Researcher: The target is ribosome maturation factor RimM from Balneolales, possibly a single domain of it: MIKKTPPGLSELGKVVKAQGTRGGLLIEVFNPASVNELPELVYIRYPDKQWVPYRLSDVREHKSRSRNLFFVILEGISSRTEAESLRDLTLMTDQPVSAIEDEESSVAGYNVLRSDGSHIGVVSDILETPAYDILVIQAGEKQVLIPWVDQYVTDCDHTEEQVMTKNTLDLESLA

The starting design is a 76-residue minibinder: SKRANLQAQAIALIRFHREEAIEGAESEEEKREEFLEFKETVEFIVEKFQIDPKELSEDDREYLLRILKYIEENSN

A model of the two together, with the target as the first chain:
């Protein structure tokens, strides 16, 4: 599939799913220029190549740390049925970006460390739930499940390929 | 077994989420959003790990059945 960006618009991210009963959306933001402050207007690319503008309102960060997820309302989208029709569609912005990014971040294979620097294991899989991602960690013959949230994950270092954790002993004891 | 341990861990994730989902909600709309997120997450976990109540400890089985009843009672 040939990917084309219309003049004056840059890729912001995509609609992940409808969230709630009043037209809320969970969106993923790919554009690094927008992660700290979402634009007032977004454009949704429909399959027939029409771009439809929507004003964002009611923006909240989602609790997940593995993706840049936001909970938003688009003015004019007020039911779950309408919101669900937008699933997987691309969001565009008129904010400038430096490049079309192709970075796909995955922590599979990263070392997982406790807060004291000791080793738990290696990430073997990542499970994406509606609420947060779950790290599946191979620790010898055992697998340990750790939710990717602030209570348990303190840092992710892509240069050193390490995930730093805390408060994991009770979770580990179940493995 | 590895499967039994994974299921026990999956139940522990549900316990963690249950406490967090209730503690933070302030409005009726926010409570409904947290409930739907919790319900969908529980359903994902149960399916993903193919949780079989017969393979759980008595405590985890009883807990899971309570959670599923809670979800059913509040889905309408």
């Amino acid at each position: 599939m040939i990917k084309k960006t219309p003049p004056g618009l840059s890729e912001l991210g995509k609609v992940v799913k409808a969230q709630g009963t009043r037209g809320g959306l969970l969106i993923e933001v790919f554009n690094p220029a927008s992660v700290n402050e979402l634009p007032e207007l977004v454009y949704i690319r429909y399959p027939d190549k029409q771009w439809v503008p929507y004003r964002l309102s009611d923006v909240r960060e989602h609790k997940s740390r593995s993706r840049n997820l936001f909970f938003v309302i688009l003015e004019g989208i007020s039911s779950r049925t309408e919101a669900e029709s937008l699933r997987d569609l691309t969001l565009m912005t008129d904010q400038p970006v430096s490049a079309i990014e192709d970075e796909e971040s995955s922590v599979a294979g990263y070392n997982v460390l406790r807060s004291d620097g000791s080793h738990i294991g290696v990430v073997s899989d990542i499970l994406e739930t509606p609420a947060y991602d779950i790290l599946v960690i191979q620790a010898g013959e055992k697998q340990v499940l750790i939710p990717w949230v602030d209570q348990y994950v303190t840092d992710c270092d892509h240069t050193e390929e390490q995930v730093m954790t805390k408060n994991t002993l009770d979770l580990e004891s179940l493995a | 077994s590895k499967r039994a341990n994974l299921q026990a861990q999956a139940i522990a994730l549900i316990r963690f989420h249950r406490e967090e989902a209730i503690e933070g909600a302030e409005s009726e709309e926010e409570k409904r959003e947290e409930f739907l997120e919790f319900k969908e997450t529980v359903e994902f976990i149960v399916e993903k790990f193919q949780i079989d109540p017969k393979e759980l400890s008595e405590d985890d089985r009883e807990y899971l059945l309570r959670i599923l009843k809670y979800i059913e009672e509040n889905s309408n």

How does it sit?

Modeller: Every structure and binding outcome here is computed, not measured. Two binder helices meet the target. On the first, Gln9 hydrogen-bonds to the backbone of target Gln143 and Leu145, while Leu6, Leu13 and Phe16 cover nearby, largely hydrophobic side chains. The second lies along target residues Leu127 to Ala131.

Researcher: Do the binder mutations Lys2 to Leu and Phe44 to Trp reduce affinity?

Modeller: No, they raise predicted affinity, and this mutant becomes the working design. Leu2 rests against target Gln143, whereas lysine met Glu141. The larger Trp44 ring keeps target Glu128 and Thr129 and adds Leu127 and Pro130. Binder Glu29 also gains hydrogen bonds to target Thr21. Broader packing may help, but neither mutation can be credited alone.

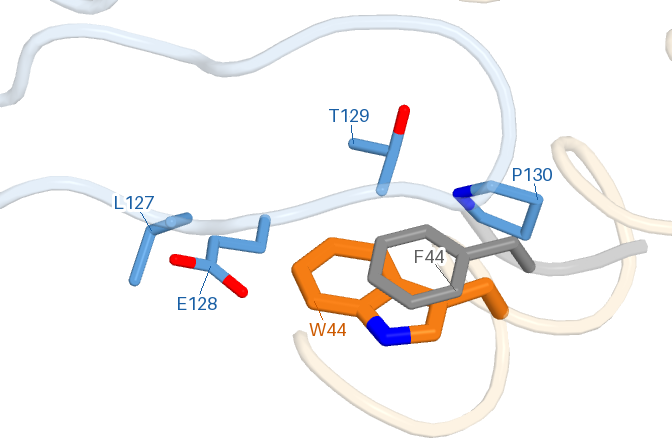
Phe44 to Trp beside target Leu127 to Pro130, with the old side chain gray, the new orange and target residues blue. Each close-up shows one of several predicted models, with close polar atoms joined by dashes; some don't hold up in repeat predictions, and the text doesn't count them.

Researcher: Asn5 to Asp, Ala8 to Tyr and Glu29 to Thr would impair recognition. True?

Modeller: True, predicted recognition is greatly impaired. Position 5 lets go of target Ala175, and the shorter Thr29 loses the hydrogen bonds to target Thr21. Tyr8, like alanine, only grazes target Leu174. The binder shifts, and its Glu37 loses a salt bridge to target Lys63.

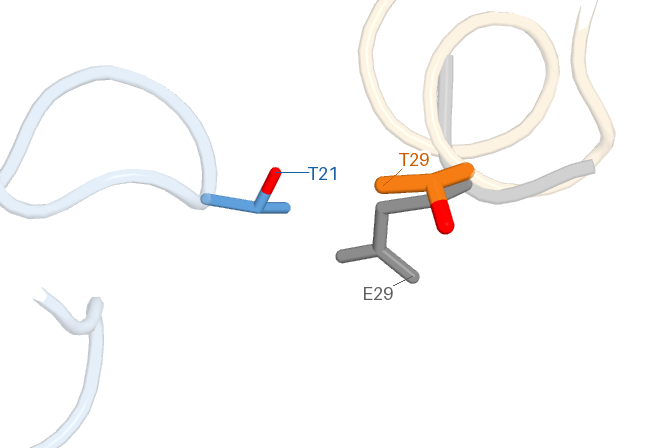
Glu29 to Thr near target Thr21, with the old binder overlaid on the new pose.

Researcher: Are Leu6 to Tyr, Leu36 to Ala and Glu37 to Lys bad news for binding?

Modeller: Yes, very bad news in the predictions. Tyr6 gains a hydrogen bond to target Gln143, and position 36 had little contact to lose. But Lys37 gives up the hydrogen bond to target His62 and the salt bridge to Lys63, where a positive charge may be unwelcome. The first helix also loses some packing.

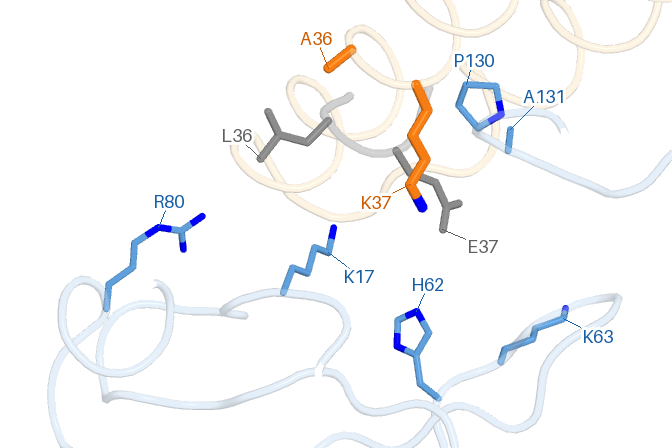
Glu37 to Lys and Leu36 to Ala, with target His62, Lys63, Arg80 and Ala131.

Researcher: I need something at least as good as the working design. Do Phe16 to Met, Glu30 to Leu and Glu37 to Leu clear that bar?

Modeller: Yes, the mutant surpasses it in predicted binding and replaces it. Met16 keeps only Tyr132 and Pro147 of phenylalanine's target partners, and Leu30 makes no lasting contact. Leu37 trades polar bonds for packing against target Pro130 and Ala131, while binder Thr41 gains a hydrogen bond to that alanine's backbone. A nonpolar side chain may suit this loop, so the salt bridge appears dispensable.

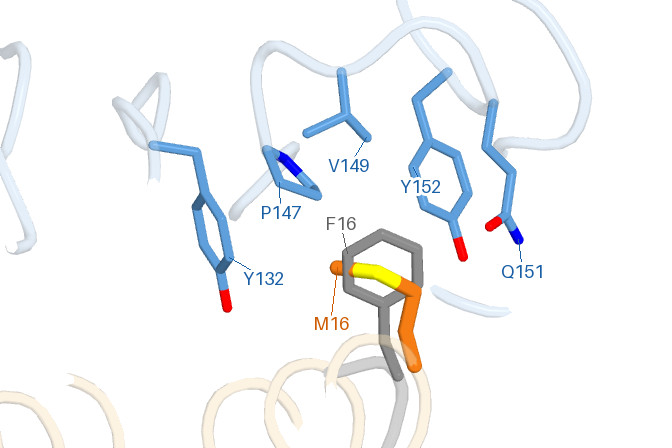
Phe16 to Met among target Tyr132, Pro147, Val149, Gln151 and Tyr152.

Researcher: In which direction do Glu40 to Tyr and Thr41 to Met push binding?

Modeller: Sharply downward in the prediction, with no reliable bound arrangement. Previously, Glu40 lay against target Pro130 and Thr41 bonded to the backbone of target Ala131. Methionine lacks threonine's hydroxyl, and both replacements add bulk that might crowd the loop.

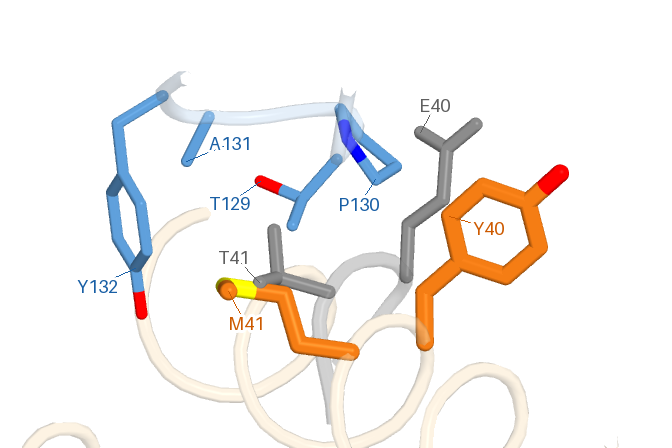
Thr41 to Met and Glu40 to Tyr, overlaid on the earlier pose beside target Thr129 to Tyr132.

Researcher: Do Gln9 to Val, Ala12 to Leu and Glu20 to Asp reduce affinity?

Modeller: Yes, predicted affinity falls steeply, and the binder cannot be confidently placed. Valine has no amide to reproduce Gln9's hydrogen bonds to the target strand, a plausible cause. Leu12 might also crowd target Leu171 and Leu174, which alanine just brushed. Glu20 had only marginal contact.

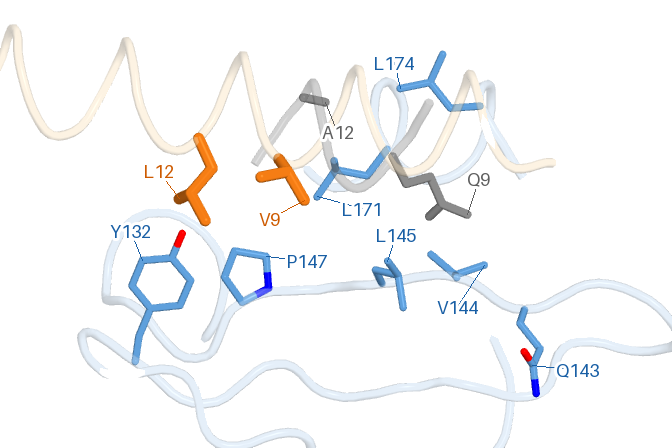
Gln9 to Val and Ala12 to Leu, overlaid on the earlier pose near target Gln143, Leu145, Leu171 and Leu174.

Researcher: Leu6 to Ala, Ala8 to Ser and Trp44 to Phe would impair recognition. True?

Modeller: True, modelled recognition is impaired. Ala6 scarcely reaches target Leu145, which leucine covered, and Phe44 loses target Leu127. Ser8 remains at the margin. Reduced hydrophobic packing on both helices is a likely explanation.

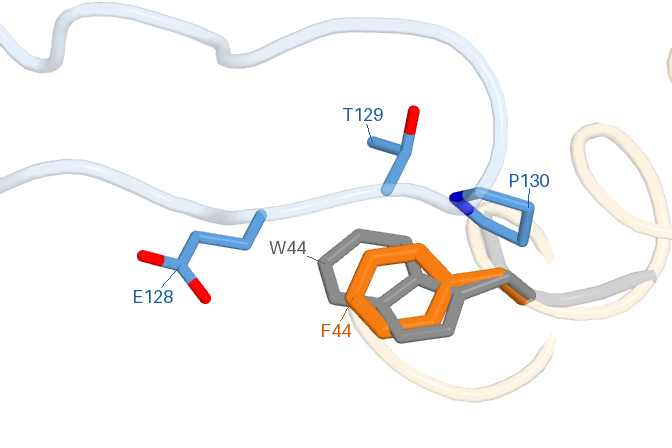
Trp44 to Phe by target Glu128, Thr129 and Pro130, with the old binder overlaid on the new pose.

Researcher: Are Leu2 to Thr, Gln9 to Trp and Trp44 to Leu bad news?

Modeller: Yes, predicted binding is far worse, and no trustworthy pose emerges. Tryptophan probably cannot fit where Gln9 bonds to the target backbone. The smaller residues at 2 and 44 may also sacrifice packing, so the blame cannot be assigned.

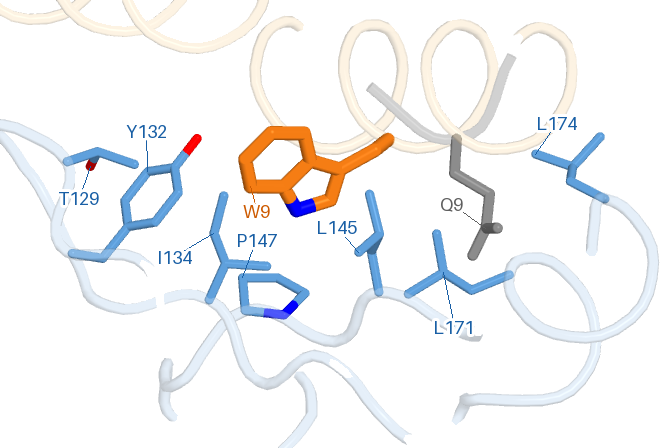
Gln9 to Trp, overlaid on the earlier pose near target Ile134, Leu145, Pro147 and Leu174.

Researcher: Does the mutant with Leu37 to Phe and Glu40 to Asp at least match the working design?

Modeller: No, its computed binding falls far short. Phe37 adds target Leu26 and His62, and Asp40 forms a salt bridge with target Lys17. However, binder Thr41 loses its hydrogen bond and packing with target Ala131, and binder Gln9 loses target Val144. The new contacts may come at the expense of better ones.

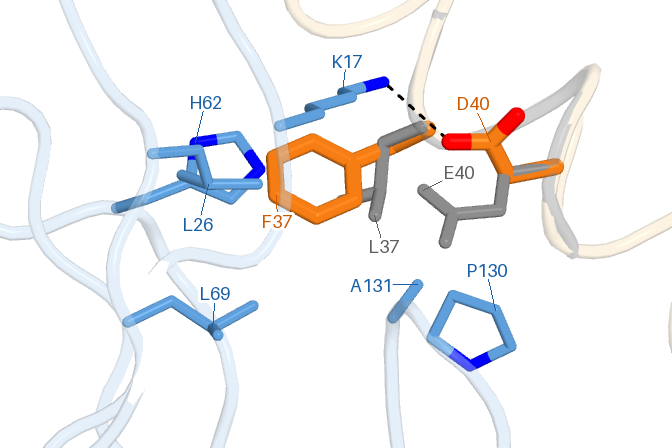
Leu37 to Phe and Glu40 to Asp near target Lys17, Leu26, His62 and Pro130, with the old binder overlaid on the new pose.

Researcher: Which way do Asn5 to Met, Met16 to Gly and Glu20 to Ala push binding?

Modeller: Far downward, by prediction. Met5 keeps target Ala175 but loses Leu174, and Ala20 has no stable partner. Gly16 abandons target Tyr132 and Pro147. Glycine probably leaves that patch uncovered and may also loosen the helix.

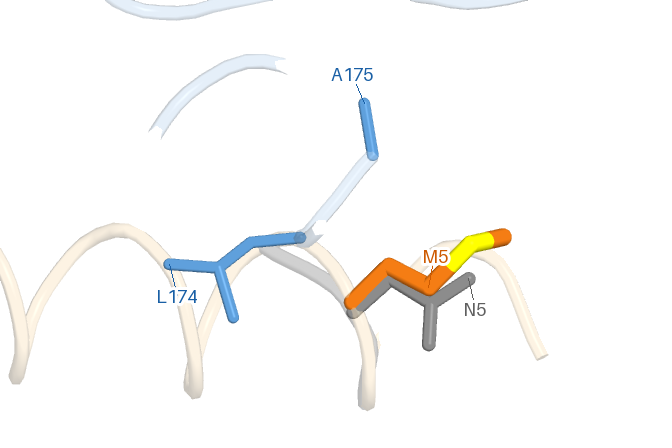
Asn5 to Met beside target Leu174 and Ala175, with the old binder overlaid on the new pose.

Researcher: Do Leu13 to Ile, Arg18 to Tyr and Lys48 to Glu reduce affinity?

Modeller: No, expected affinity rises, making this the working design. Ile13 keeps target Ile134 and Pro147 and adds Tyr132 and Leu145. Binder His17 gains a hydrogen bond to target Tyr132, while Met16 moves from that ring to target Tyr152. Tyr18 makes no consistent contact, and Glu48 only skims target Leu127. Isoleucine's shape is thus the likeliest contributor, though no mutant isolates it.

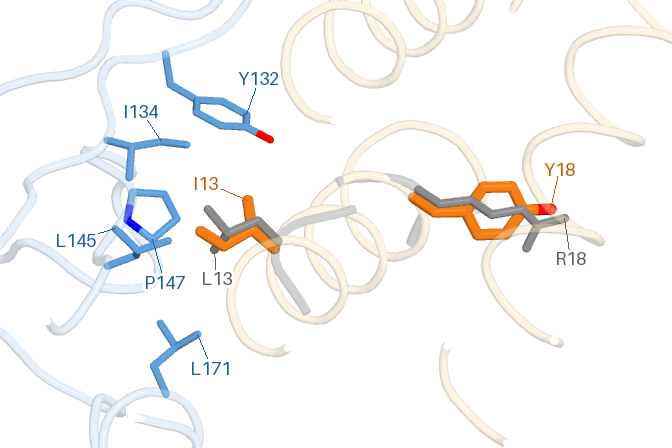
Leu13 to Ile and Arg18 to Tyr, with target Tyr132, Ile134, Leu145 and Pro147.

Researcher: Asn5 to Trp and Ile13 to Phe would impair recognition. True?

Modeller: True, predicted recognition suffers badly, and the binder's placement becomes uncertain. Ile13 sat among hydrophobic target residues where a rigid ring may not fit. Trp5 also adds considerable bulk where asparagine met target Ala175.

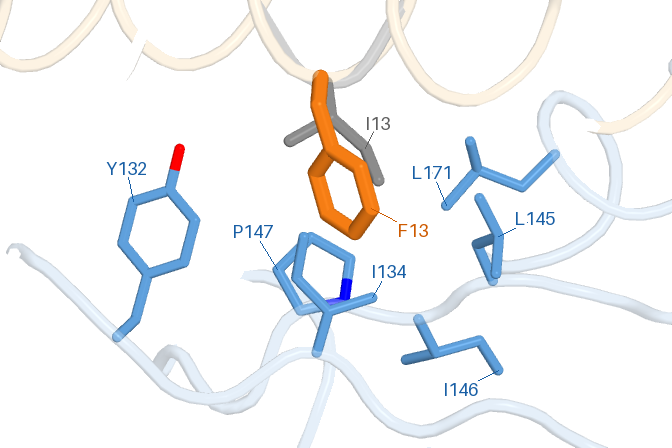
Ile13 to Phe, overlaid on the earlier pose among target Tyr132, Ile134, Leu145 and Pro147.

Researcher: Are Leu2 to Tyr, Ile45 to Arg and Glu48 to Pro bad news?

Modeller: Yes, very bad for modelled binding, with no dependable pose to inspect. Arg45 may bury a charge near target Tyr132, and proline tends to break helices. Whether Tyr2 could retain leucine's contact with target Gln143 is unclear.

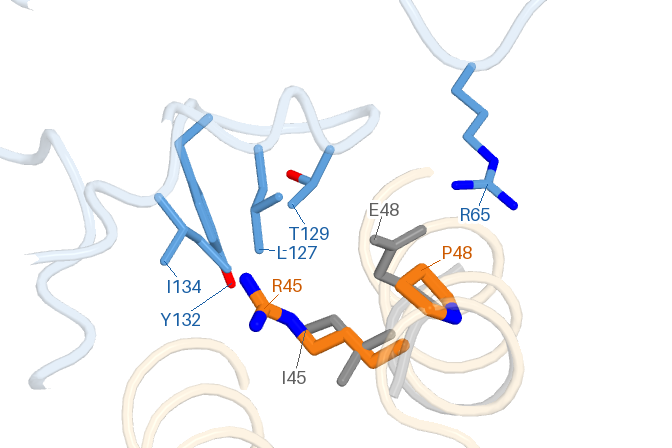
Ile45 to Arg and Glu48 to Pro, overlaid on the earlier pose near target Leu127, Tyr132 and Ile134.

Researcher: Do Ala8 to Asp, Glu20 to His and Glu40 to Leu meet the working design's standard?

Modeller: Yes, they roughly match its predicted binding, but are not carried forward. Asp8 and His20 settle against target Leu174 and Gln151 respectively, and Leu40 meets target Pro130 as glutamate did. These peripheral contacts seem to bring little net benefit.

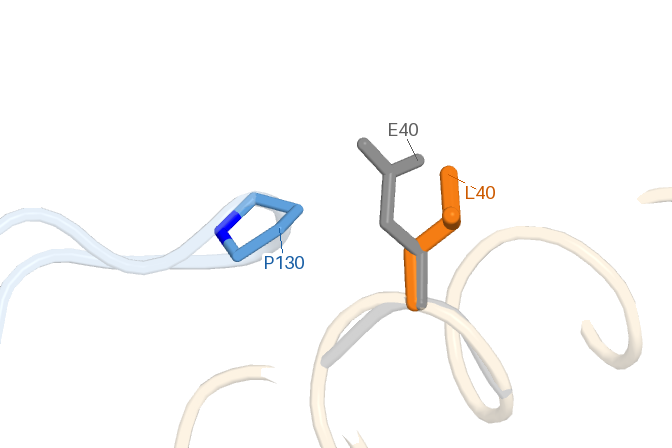
Glu40 to Leu beside target Pro130.

Researcher: In which direction do Trp44 to Phe and Glu48 to Lys push binding?

Modeller: Nowhere much; predicted binding stays put, as does the working design. Phe44 loses target Leu127, but Lys48 picks it up, and binder Ile45 gains target Ile134. These changes may offset one another.

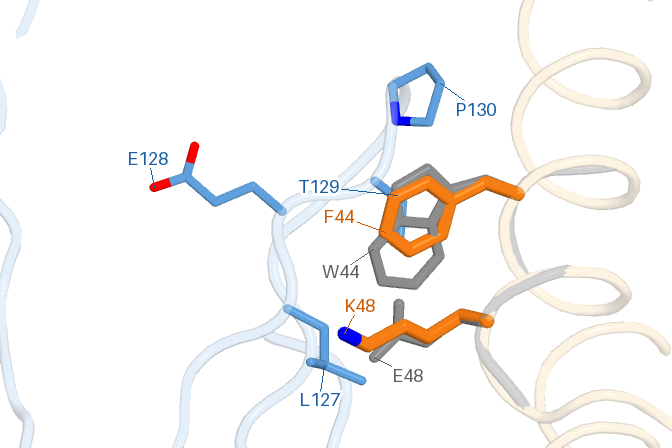
Trp44 to Phe and Glu48 to Lys along target Leu127 to Pro130, with the old binder overlaid on the new pose.

Researcher: Which design comes out best overall?

Modeller: The one carrying Leu2, Ile13, Met16, Tyr18, Leu30, Leu37, Trp44 and Glu48. Its predicted binding is far better than the starting design's, and its interface is modelled with confidence.

Its sequence is: SLRANLQAQAIAIIRMHYEEAIEGAESEELKREEFLLFKETVEWIVEEFQIDPKELSEDDREYLLRILKYIEENSN

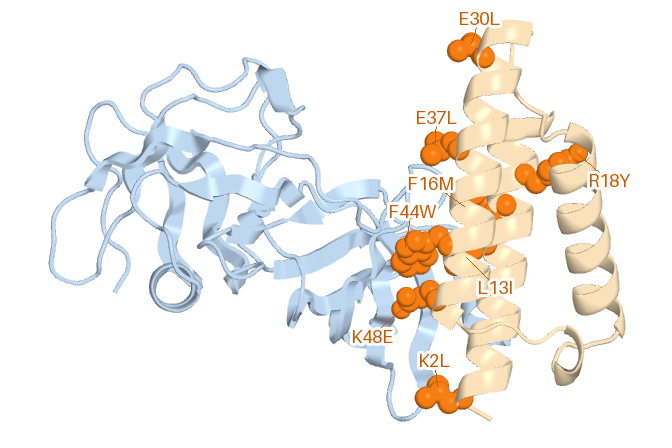
The whole final complex, with the target pale blue, the binder pale orange and side chains that differ from the start as orange spheres.

Researcher: What does this target want from a binder?

Modeller: The mutations come in groups, so individual preferences are inferences. On the binder's first helix, the predictions favor glutamine at 9 for the backbone of target Gln143 and Leu145. Around it, they favor medium-sized nonpolar side chains: Leu2 against target Gln143, and Leu6, Ile13 and Met16 over the patch around target Leu145 and Pro147. His17 supplies a hydrogen bond to target Tyr132.

On the second helix, they favor leucine at 37 and a small hydrogen-bonding threonine at 41 beside target Ala131. Aromatic residues at 44 and 49 cover the target stretch from Leu127 to Pro130, with phenylalanine workable at 44 alongside Lys48.

They argue against replacing Gln9, adding bulk at 13, 37 or 41, trimming 6 or 16 to tiny residues, placing positive charge at 37 or 45, and putting proline in a helix. Extra contacts seem worthwhile only if the hydrogen bonds to the target backbone at Ala131, Gln143 and Leu145 survive.